# Side-chain requirements of a nanobody modelled against a Moraxella hemerythrin domain

The target is a hemerythrin domain-containing protein from Moraxella, possibly represented here by a single domain. The site is a largely helical surface, bordered by loops, that mixes acidic residues, histidines and hydrophobic side chains.

Target sequence: MSQSDIFSTLIHHHDIQRKLCQDFQHAITQQDRPKAESAFIPLKNELEAHAAAEERHLYVPVMAFDDGLELSRHAIAEHHEMDEMMAVLSDGRTGDERFFKTAQELIDETCTI

Starting nanobody (VHH), the binder: EVQLVESGGGLVQAGGSLRLSCAASGFTGSILISYWYRQAPGKEREWVAAIDSGGSTAYADSVKGRFTISRDNSKNTVYLQMNSLKPEDTAVYYCNVFIKEVKFFADAYWGQGTQVTVSS

The predicted pose of the binder on its target:
């Protein structure tokens, strides 16, 4: 995989993610749980794809020096934390208060709205 | 919007020196890692050097001892000092910067490139 292919892939995820973040934020602002759940489905898929692309492609050059492995491990740990937040949002048993709080935290940590 | 502007390229005789700059602007987060790449006509883009946020550096074998990557965090600028230049260093040089504006993702940005031509 060439560096230009990796770069193009990550730009594409960034653009898609921004739009999905805006839709999700809109539903959260309205306190509309069904709309938020619907908007979250494609956002979750995109966040997972973006994290996978980062883990596989962004950090490969950093393995050329001593701190590169640690940067990769740190990114993976952060993506695991994000996955835990997404599990809360996907669980239909999550109460509204925790749902909207977790949703806003996820937006704040993944989106540049 | 994030912008990267490379400068400092030009024509130089073999054995000479050039200093490239890459100034990053339009973001609120932090630069996680910066790279220099180069691409000669008809060849694949190749990695040249890297510097991380802690100041650790790495170099391709072909440039070790001749090139030095550095940064000035107050200016969000990364540099490539190129000494003992050879004709085979002729290429367009690109900076590639990973910026972390949100906790869970860093995004990659590329500059437009700056031409370095080393005459024999």
């Amino acid at each position: 995989m060439s560096q230009s292919d990796i770069f193009s892939t990550l730009i594409h995820h960034h653009d898609i993610q921004r739009k999905l973040c805006q839709d999700f934020q809109h539903a959260i602002t309205q306190q509309d749980r069904p709309k938020a759940e619907s908007a979250f489905i494609p956002l979750k898929n995109e966040l997972e794809a973006h994290a996978a692309a980062e883990e596989r492609h962004l950090y490969v050059p950093v393995m050329a020096f001593d701190d590169g492995l640690e940067l990769s491990r740190h990114a993976i740990a952060e993506h695991h934390e994000m996955d835990e937040m997404m599990a809360v949002l996907s669980d239909g048993r999550t109460g509204d208060e925790r749902f909207f709080k977790t949703a806003q935290e996820l937006i704040d940590e993944t989106c540049t709205i | 919007e994030v912008q990267l502007v490379e400068s400092g390229g030009g024509l130089v005789q073999a054995g000479g020196s050039l200093r490239l700059s890459c100034a990053a602007s339009g973001f609120t987060g932090s630069i996680l890692i910066s790279y220099w790449y180069r691409q000669a006509p008809g060849k694949e883009r190749e990695w040249v050097a890297a510097i991380d946020s802690g100041g650790s550096t790495a170099y391709a074998d072909s440039v070790k001892g001749r090139f030095t990557i550095s940064r000035d965090n107050s200016k969000n600028t990364v540099y490539l000092q190129m000494n003992s230049l050879k004709p085979e260093d002729t290429a367009v040089y690109y900076c590639n910067v990973f910026i972390k504006e949100v906790k869970f993702f860093a995004d990659a940005y590329w500059g437009q490139g700056t031409q370095v031509t080393v005459s024999s």

Numbering is sequential along each chain and follows no antibody scheme. Plausible as they may seem, all structures and binding effects below are computed, not measured. Each mutant is made from, and compared with, the best design so far, and substitutions always refer to the binder.

## 1. Y35K

The CDR1 substitution Y35K is predicted to leave binding about the same. Tyrosine rests against target P61 and V62, whereas lysine finds no steady partner. The ring appears dispensable here, and the starting design is kept.

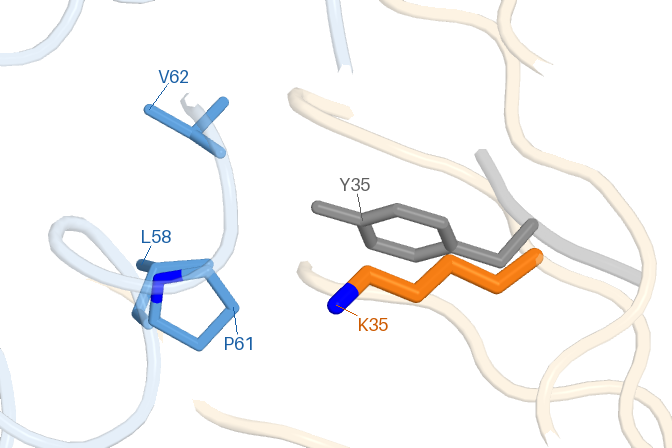
Y35K near target L58, P61 and V62, with the old side chain in gray, the new in orange and target residues in blue. Throughout, dashed lines are the polar contacts of just the one model drawn; the text follows the consensus of the predictions, so the two can differ.

## 2. Y109V

Y109V, in CDR3, makes little predicted difference to binding and is not adopted. Tyrosine only grazes target F7 and H14, so valine presumably forfeits little by losing touch with them.

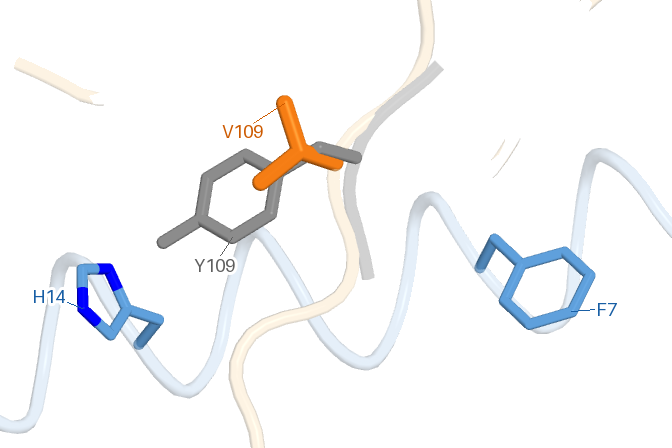
Y109V near target F7 and H14.

## 3. A58M

In CDR2, A58M is predicted to boost binding. Alanine meets target F65, while methionine also reaches target A64. A longer, flexible nonpolar side chain probably covers this loop more fully. The mutant becomes the best design so far.

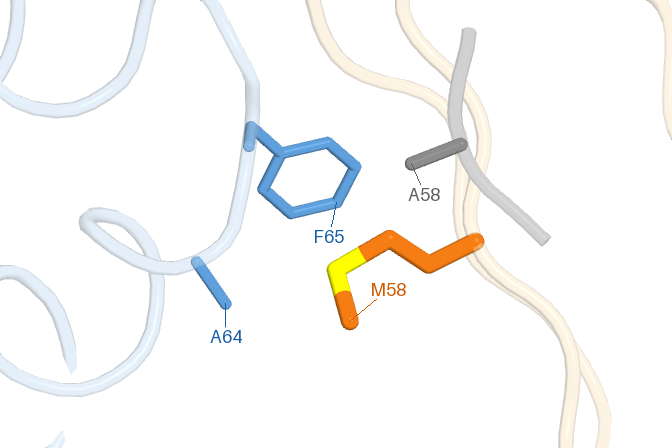
A58M beside target A64 and F65.

## 4. E101L+F104H+F105M

Changing CDR3 by E101L+F104H+F105M is predicted to diminish binding sharply, and no reliable complex emerges. Binder E101 hardly meets the target, but F104 lies across target E78, E81, M82, M85, E109 and T110, and F105 sits among target Q17, L47, H50, A51, M82 and T110. Disturbing these extensive contacts is a likely cause, although no single substitution can be blamed.

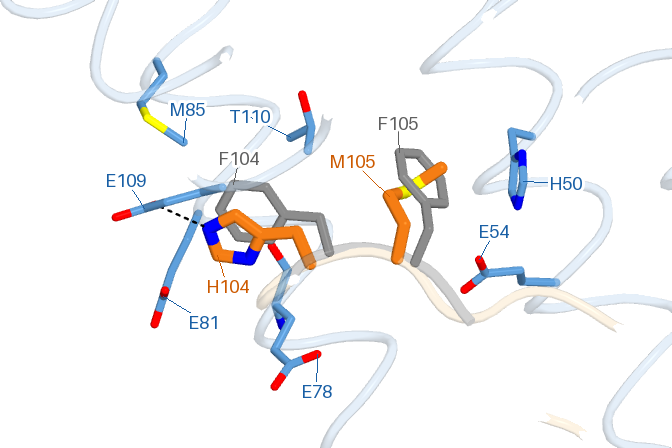
F104H+F105M with target H50, E54, E78, E81, M85, E109 and T110.

## 5. S56F

The CDR2 substitution S56F is predicted to diminish binding. Phenylalanine keeps serine's contact with target F65 and adds target D66, while binder D52 loses touch with that F65. These shifts do not clearly explain the decline, and the mutant is set aside.

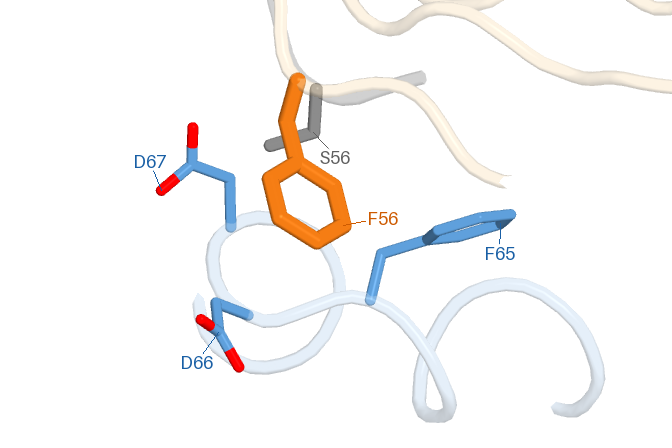
S56F beside target F65, D66 and D67.

## 6. F98E+F105N

With F98E+F105N in CDR3, predicted binding falls steeply and the binder cannot be placed with confidence. Binder F98 had lain against target L10 and L58, and F105 in the pocket around target A51 and M82. Charged or polar replacements probably suit these surroundings poorly, though their effects are not separated.

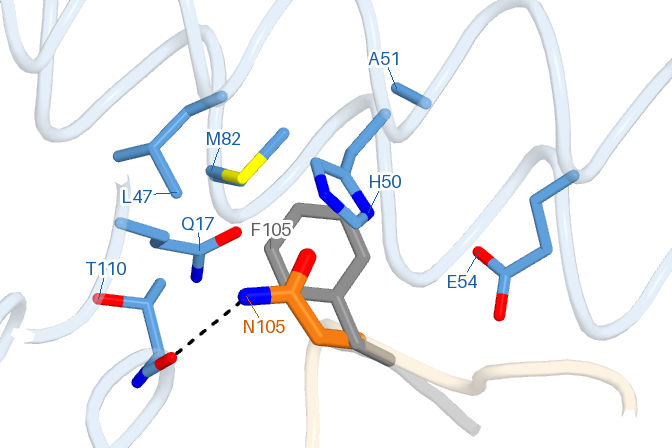
F105N with target Q17, L47, H50, A51, E54, M82 and T110.

## 7. S56F+F105L

Together, S56F+F105L are predicted to boost binding. Binder F56 now rests on target D67, while L105 keeps target H50, A51, M82 and T110 but gives up Q17 and L47. Binder Y35 gains a hydrogen bond to the backbone of target L58, and framework W47 meets target P61 and V62.

Since S56F alone is unfavorable, the comparison credits leucine in this background, perhaps because its smaller hydrophobic side chain lets the loop seat better. Both substitutions are carried forward.

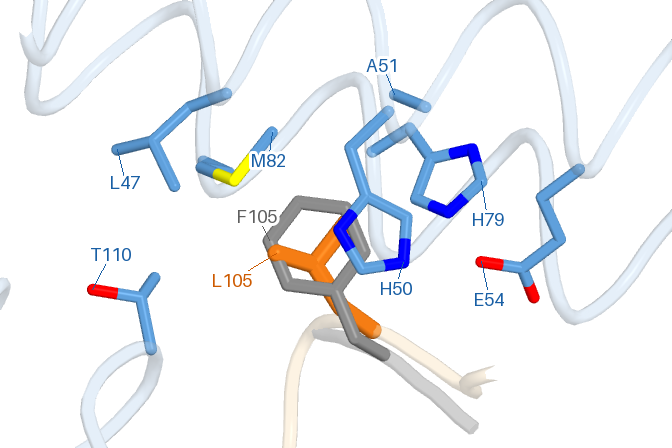
F105L with target L47, H50, A51, E54, H79, M82 and T110.

## 8. I33V+K103R+A108I

I33V in CDR1, combined with K103R+A108I in CDR3, is predicted to diminish binding. Valine only brushes target L58 and L71, where isoleucine sat against L71. Arginine preserves lysine's salt bridge to target E81 and backbone hydrogen bond to target E109. Binder I108 adds contacts with target L10 and H57, yet the mutant is not kept, and the cause of the decline is unresolved.

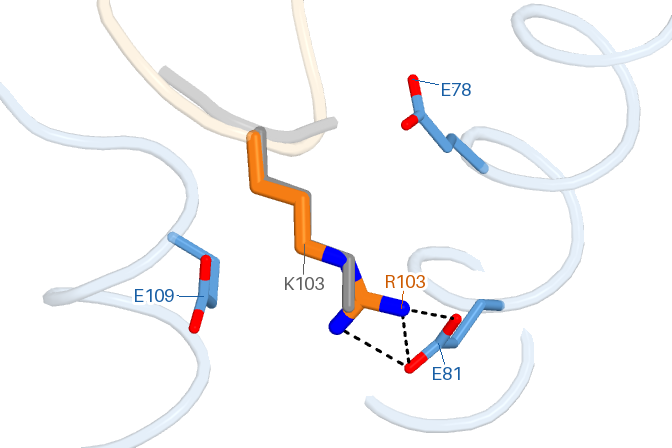
K103R near target E78, E81 and E109.

## 9. Y35T+Y59F

Predicted binding holds roughly steady with Y35T+Y59F, in CDR1 and CDR2. Threonine loses tyrosine's hydrogen bond to the target L58 backbone and its contact with target P61, and binder position 59 loses a faint touch on target F65. New contacts from binder I33 and D52 to that F65 may compensate. Neither substitution is retained.

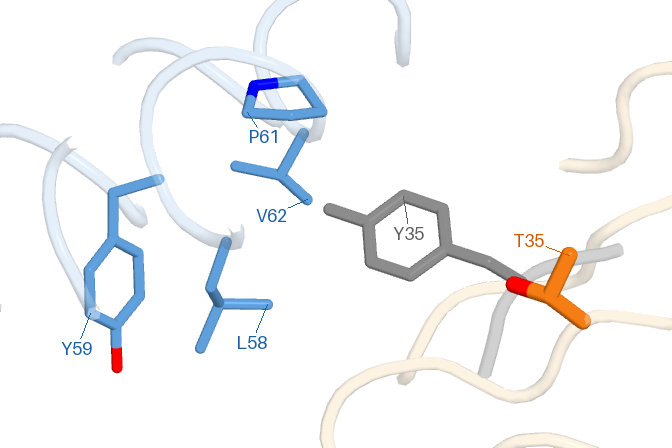
Y35T near target L58, Y59, P61 and V62.

## 10. A108I

On its own, A108I has no appreciable predicted effect on binding. Alanine lacks a steady partner, and isoleucine merely skims target L10, H14 and E54. The added bulk seems tolerated without being useful, so alanine stays.

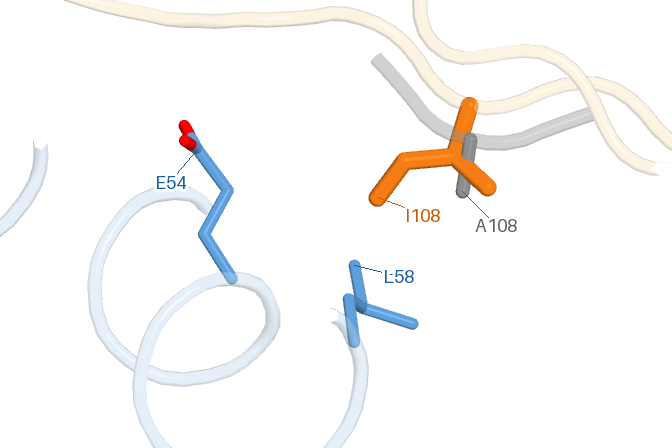
A108I near target E54 and L58.

## 11. F98Y+D107L

The CDR3 pair F98Y+D107L is predicted to diminish binding. Tyrosine keeps the contact with target L58. Leucine still meets target H50, but cannot reproduce aspartate's hydrogen bond to it and loses target H14. A polar partner may suit these histidines better, although the added hydroxyl at binder position 98 could also contribute.

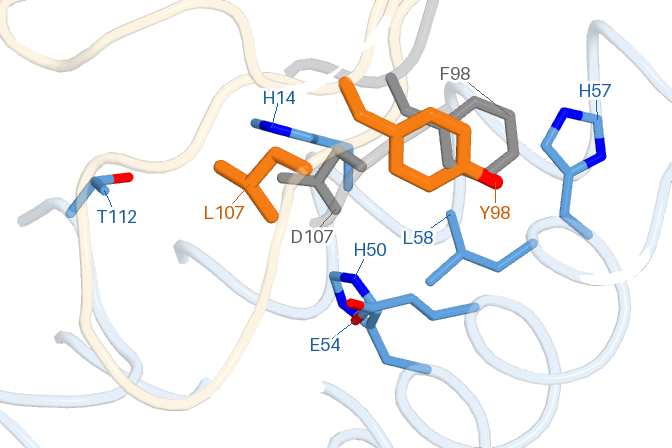
F98Y+D107L with target H14, H50, E54, H57, L58 and T112.

## 12. L32S+K103R+L105F

Predicted binding is diminished by L32S+K103R+L105F. In CDR1, serine gives up marginal contacts with target Y59 and L71, while arginine again maintains lysine's interactions. Phenylalanine regains target L47, but neighbouring binder A106 loses its backbone hydrogen bond to target H50. This is consistent with a preference for leucine at binder position 105, without isolating it.

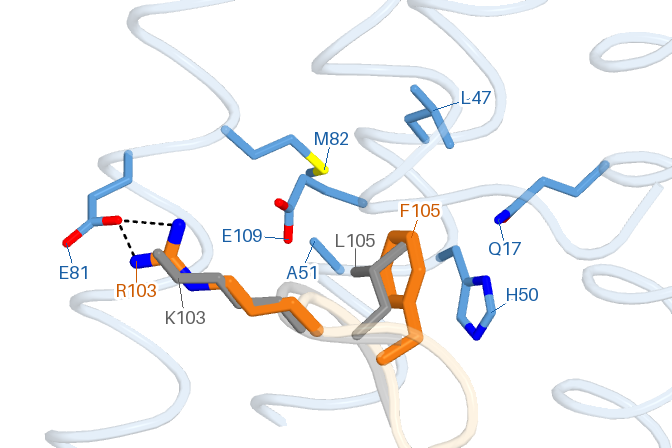
K103R+L105F with target Q17, L47, H50, A51, E81, M82 and E109.

## 13. Y59Q+F104W+Y109E

A large predicted loss of binding follows Y59Q+F104W+Y109E, leaving no trustworthy binding mode. Binder Y59 had grazed target F65, and Y109 had rested on target H14. Binder F104 had combined broad side-chain contact with backbone hydrogen bonds to target H79 and E109. Tryptophan may be too bulky there, but the other substitutions remain possible causes.

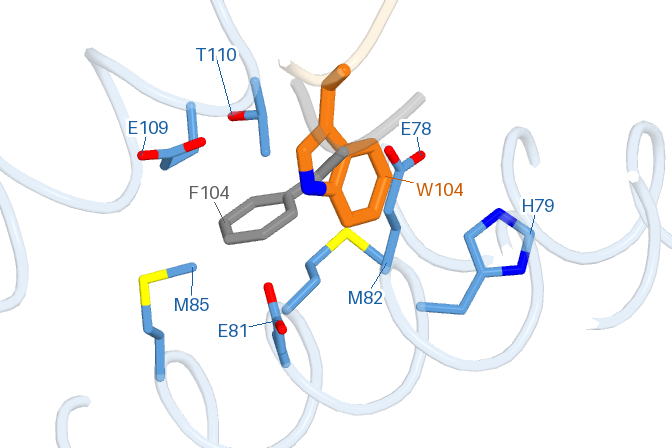
F104W with target E78, H79, E81, M82, M85, E109 and T110.

## 14. L105A

L105A alone is predicted to diminish binding severely. Leucine occupies the space between target H50, A51, M82 and T110, whereas the alanine mutant yields no dependable complex. A methyl group probably leaves this pocket underfilled, depriving CDR3 of an anchor.

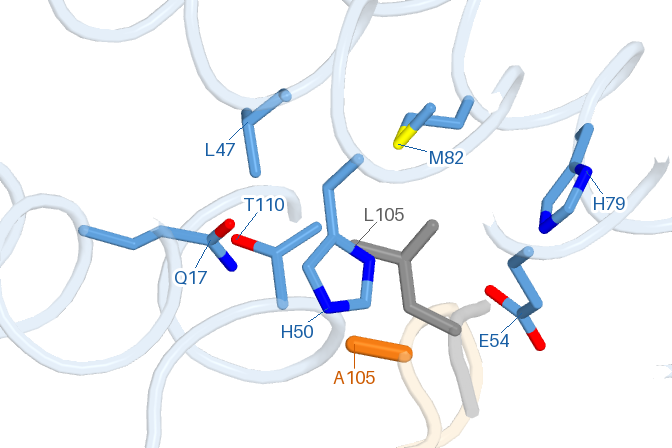
L105A with target Q17, L47, H50, E54, H79, M82 and T110.

## 15. F56L+L105K

F56L+L105K is predicted to diminish binding greatly. Binder L56 keeps the contact with target D67. Lysine retains target H50 and hydrogen-bonds to target Q17 and the T110 backbone, but loses the nonpolar contacts with target A51 and M82. The new bonds probably cannot repay placing a charge in this pocket, though F56L may share the cost.

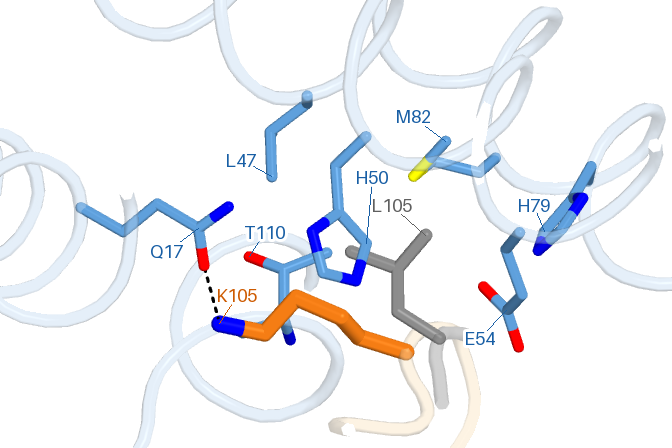
L105K with target Q17, L47, H50, E54, H79, M82 and T110.

## 16. L32S+I33V+K103R

The combination L32S+I33V+K103R is predicted to boost binding. Binder position 32 sheds its faint contacts, V33 lies against target L58 instead of L71, and R103 preserves the links to target E81 and E109. Binder F56 now extends to target E70 and L71, Y37 meets target P61, and D52 no longer lies close to the like-charged target D67.

Smaller CDR1 side chains may let the neighbouring loop settle better. Each substitution has also appeared in an unfavorable mutant, so the credit belongs to the combination, which becomes the best design so far.

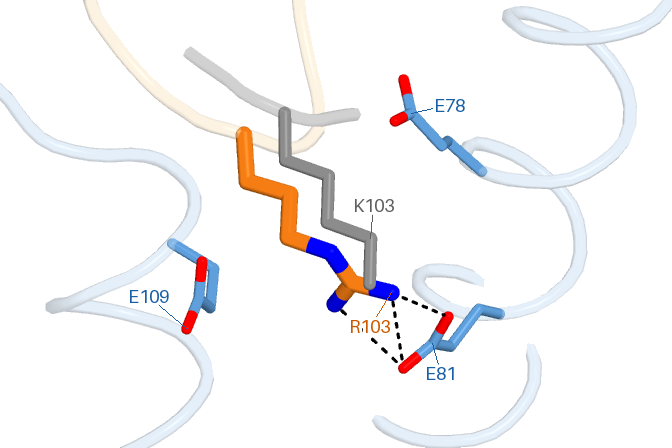
K103R beside target E78, E81 and E109.

## 17. F56S+F98Y+A108S

For F56S+F98Y+A108S, the prediction is diminished binding. Serine at binder position 56 abandons target D67, E70 and L71. Binder Y98 keeps target L58 but loses E54 and H57, and S108 loses a slight touch on that H57. Reduced coverage in both CDR2 and CDR3 plausibly explains the decline, with the individual shares unknown.

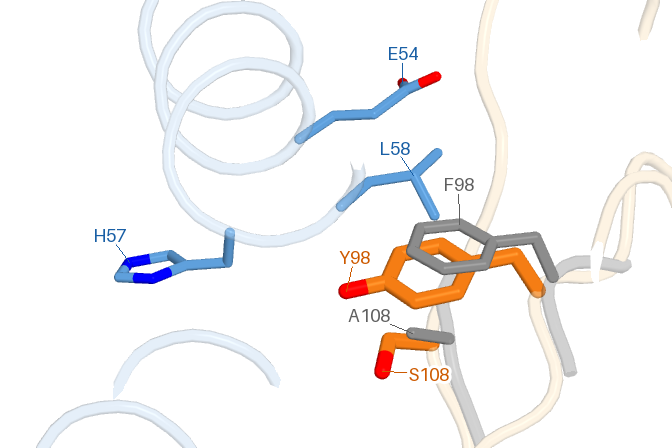
F98Y+A108S near target E54, H57 and L58.

## 18. A106L

In CDR3, A106L is predicted to diminish binding markedly. The backbone hydrogen bonds to target H50 and E54 persist, and leucine adds contacts with target E54 and L58. However, binder Y35 loses its packing against that L58, and F56 loses target E70. The larger side chain may wedge the surfaces apart, so that added contact brings a poorer fit.

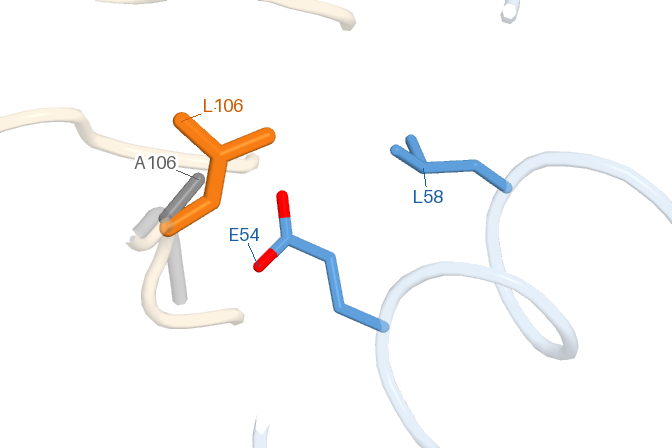
A106L beside target E54 and L58.

## 19. M58E

M58E, in CDR2, is predicted to diminish binding. Methionine spans target V62, F65, D67, G68 and L71. Glutamate keeps only the packing against L71 and brings its negative charge near D67. Lost hydrophobic coverage and repulsion probably both contribute, and methionine is retained.

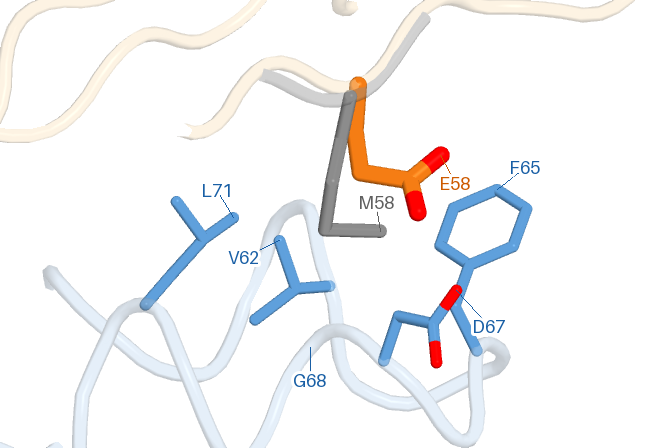
M58E with target V62, F65, D67, G68 and L71.

## What the predictions favor

The best design overall is mutant 16, which carries L32S+I33V+S56F+A58M+K103R+F105L relative to the start. It is predicted to bind far better than the starting nanobody, although its modelled interface is only moderately confident.

Final sequence: EVQLVESGGGLVQAGGSLRLSCAASGFTGSISVSYWYRQAPGKEREWVAAIDSGGFTMYADSVKGRFTISRDNSKNTVYLQMNSLKPEDTAVYYCNVFIKEVRFLADAYWGQGTQVTVSS

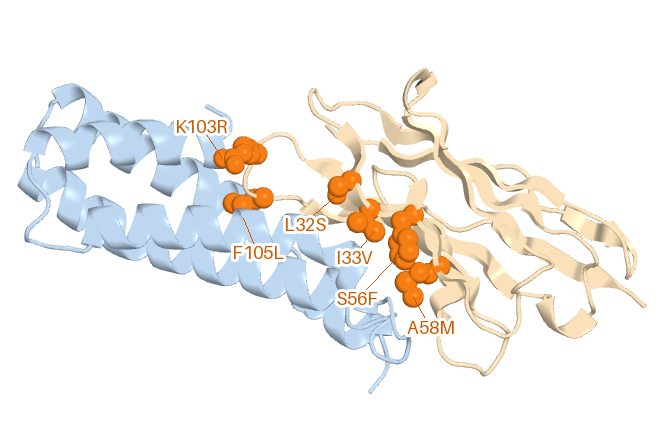
The final complex, with the target in pale blue, the binder in pale orange and side chains that differ from the start as orange spheres.

In the models, CDR3 carries the core of the interface. The predictions favor leucine at binder position 105, in the pocket formed by target H50, A51, M82 and T110, and a small alanine at 106, whose backbone bonds to target H50 and E54. They also support keeping binder F104 against target M82 and M85, F98 against target L58, and D107 beside target H14 and H50, although these were changed only in combinations. Positive side chains at binder positions 100 and 103 pair with target E78 and E81.

CDR2 supplies a second patch, spanning target V62 to L71. Here the predictions favor methionine at binder position 58, while F56 appears useful only in a suitable background, as do the smaller CDR1 residues S32 and V33. Binder positions 35, 108 and 109 tolerate the single substitutions tried, without gain.

The predictions argue against a tiny, polar or charged side chain at binder position 105, added bulk at 106, and an acidic residue at 58, close to target D67.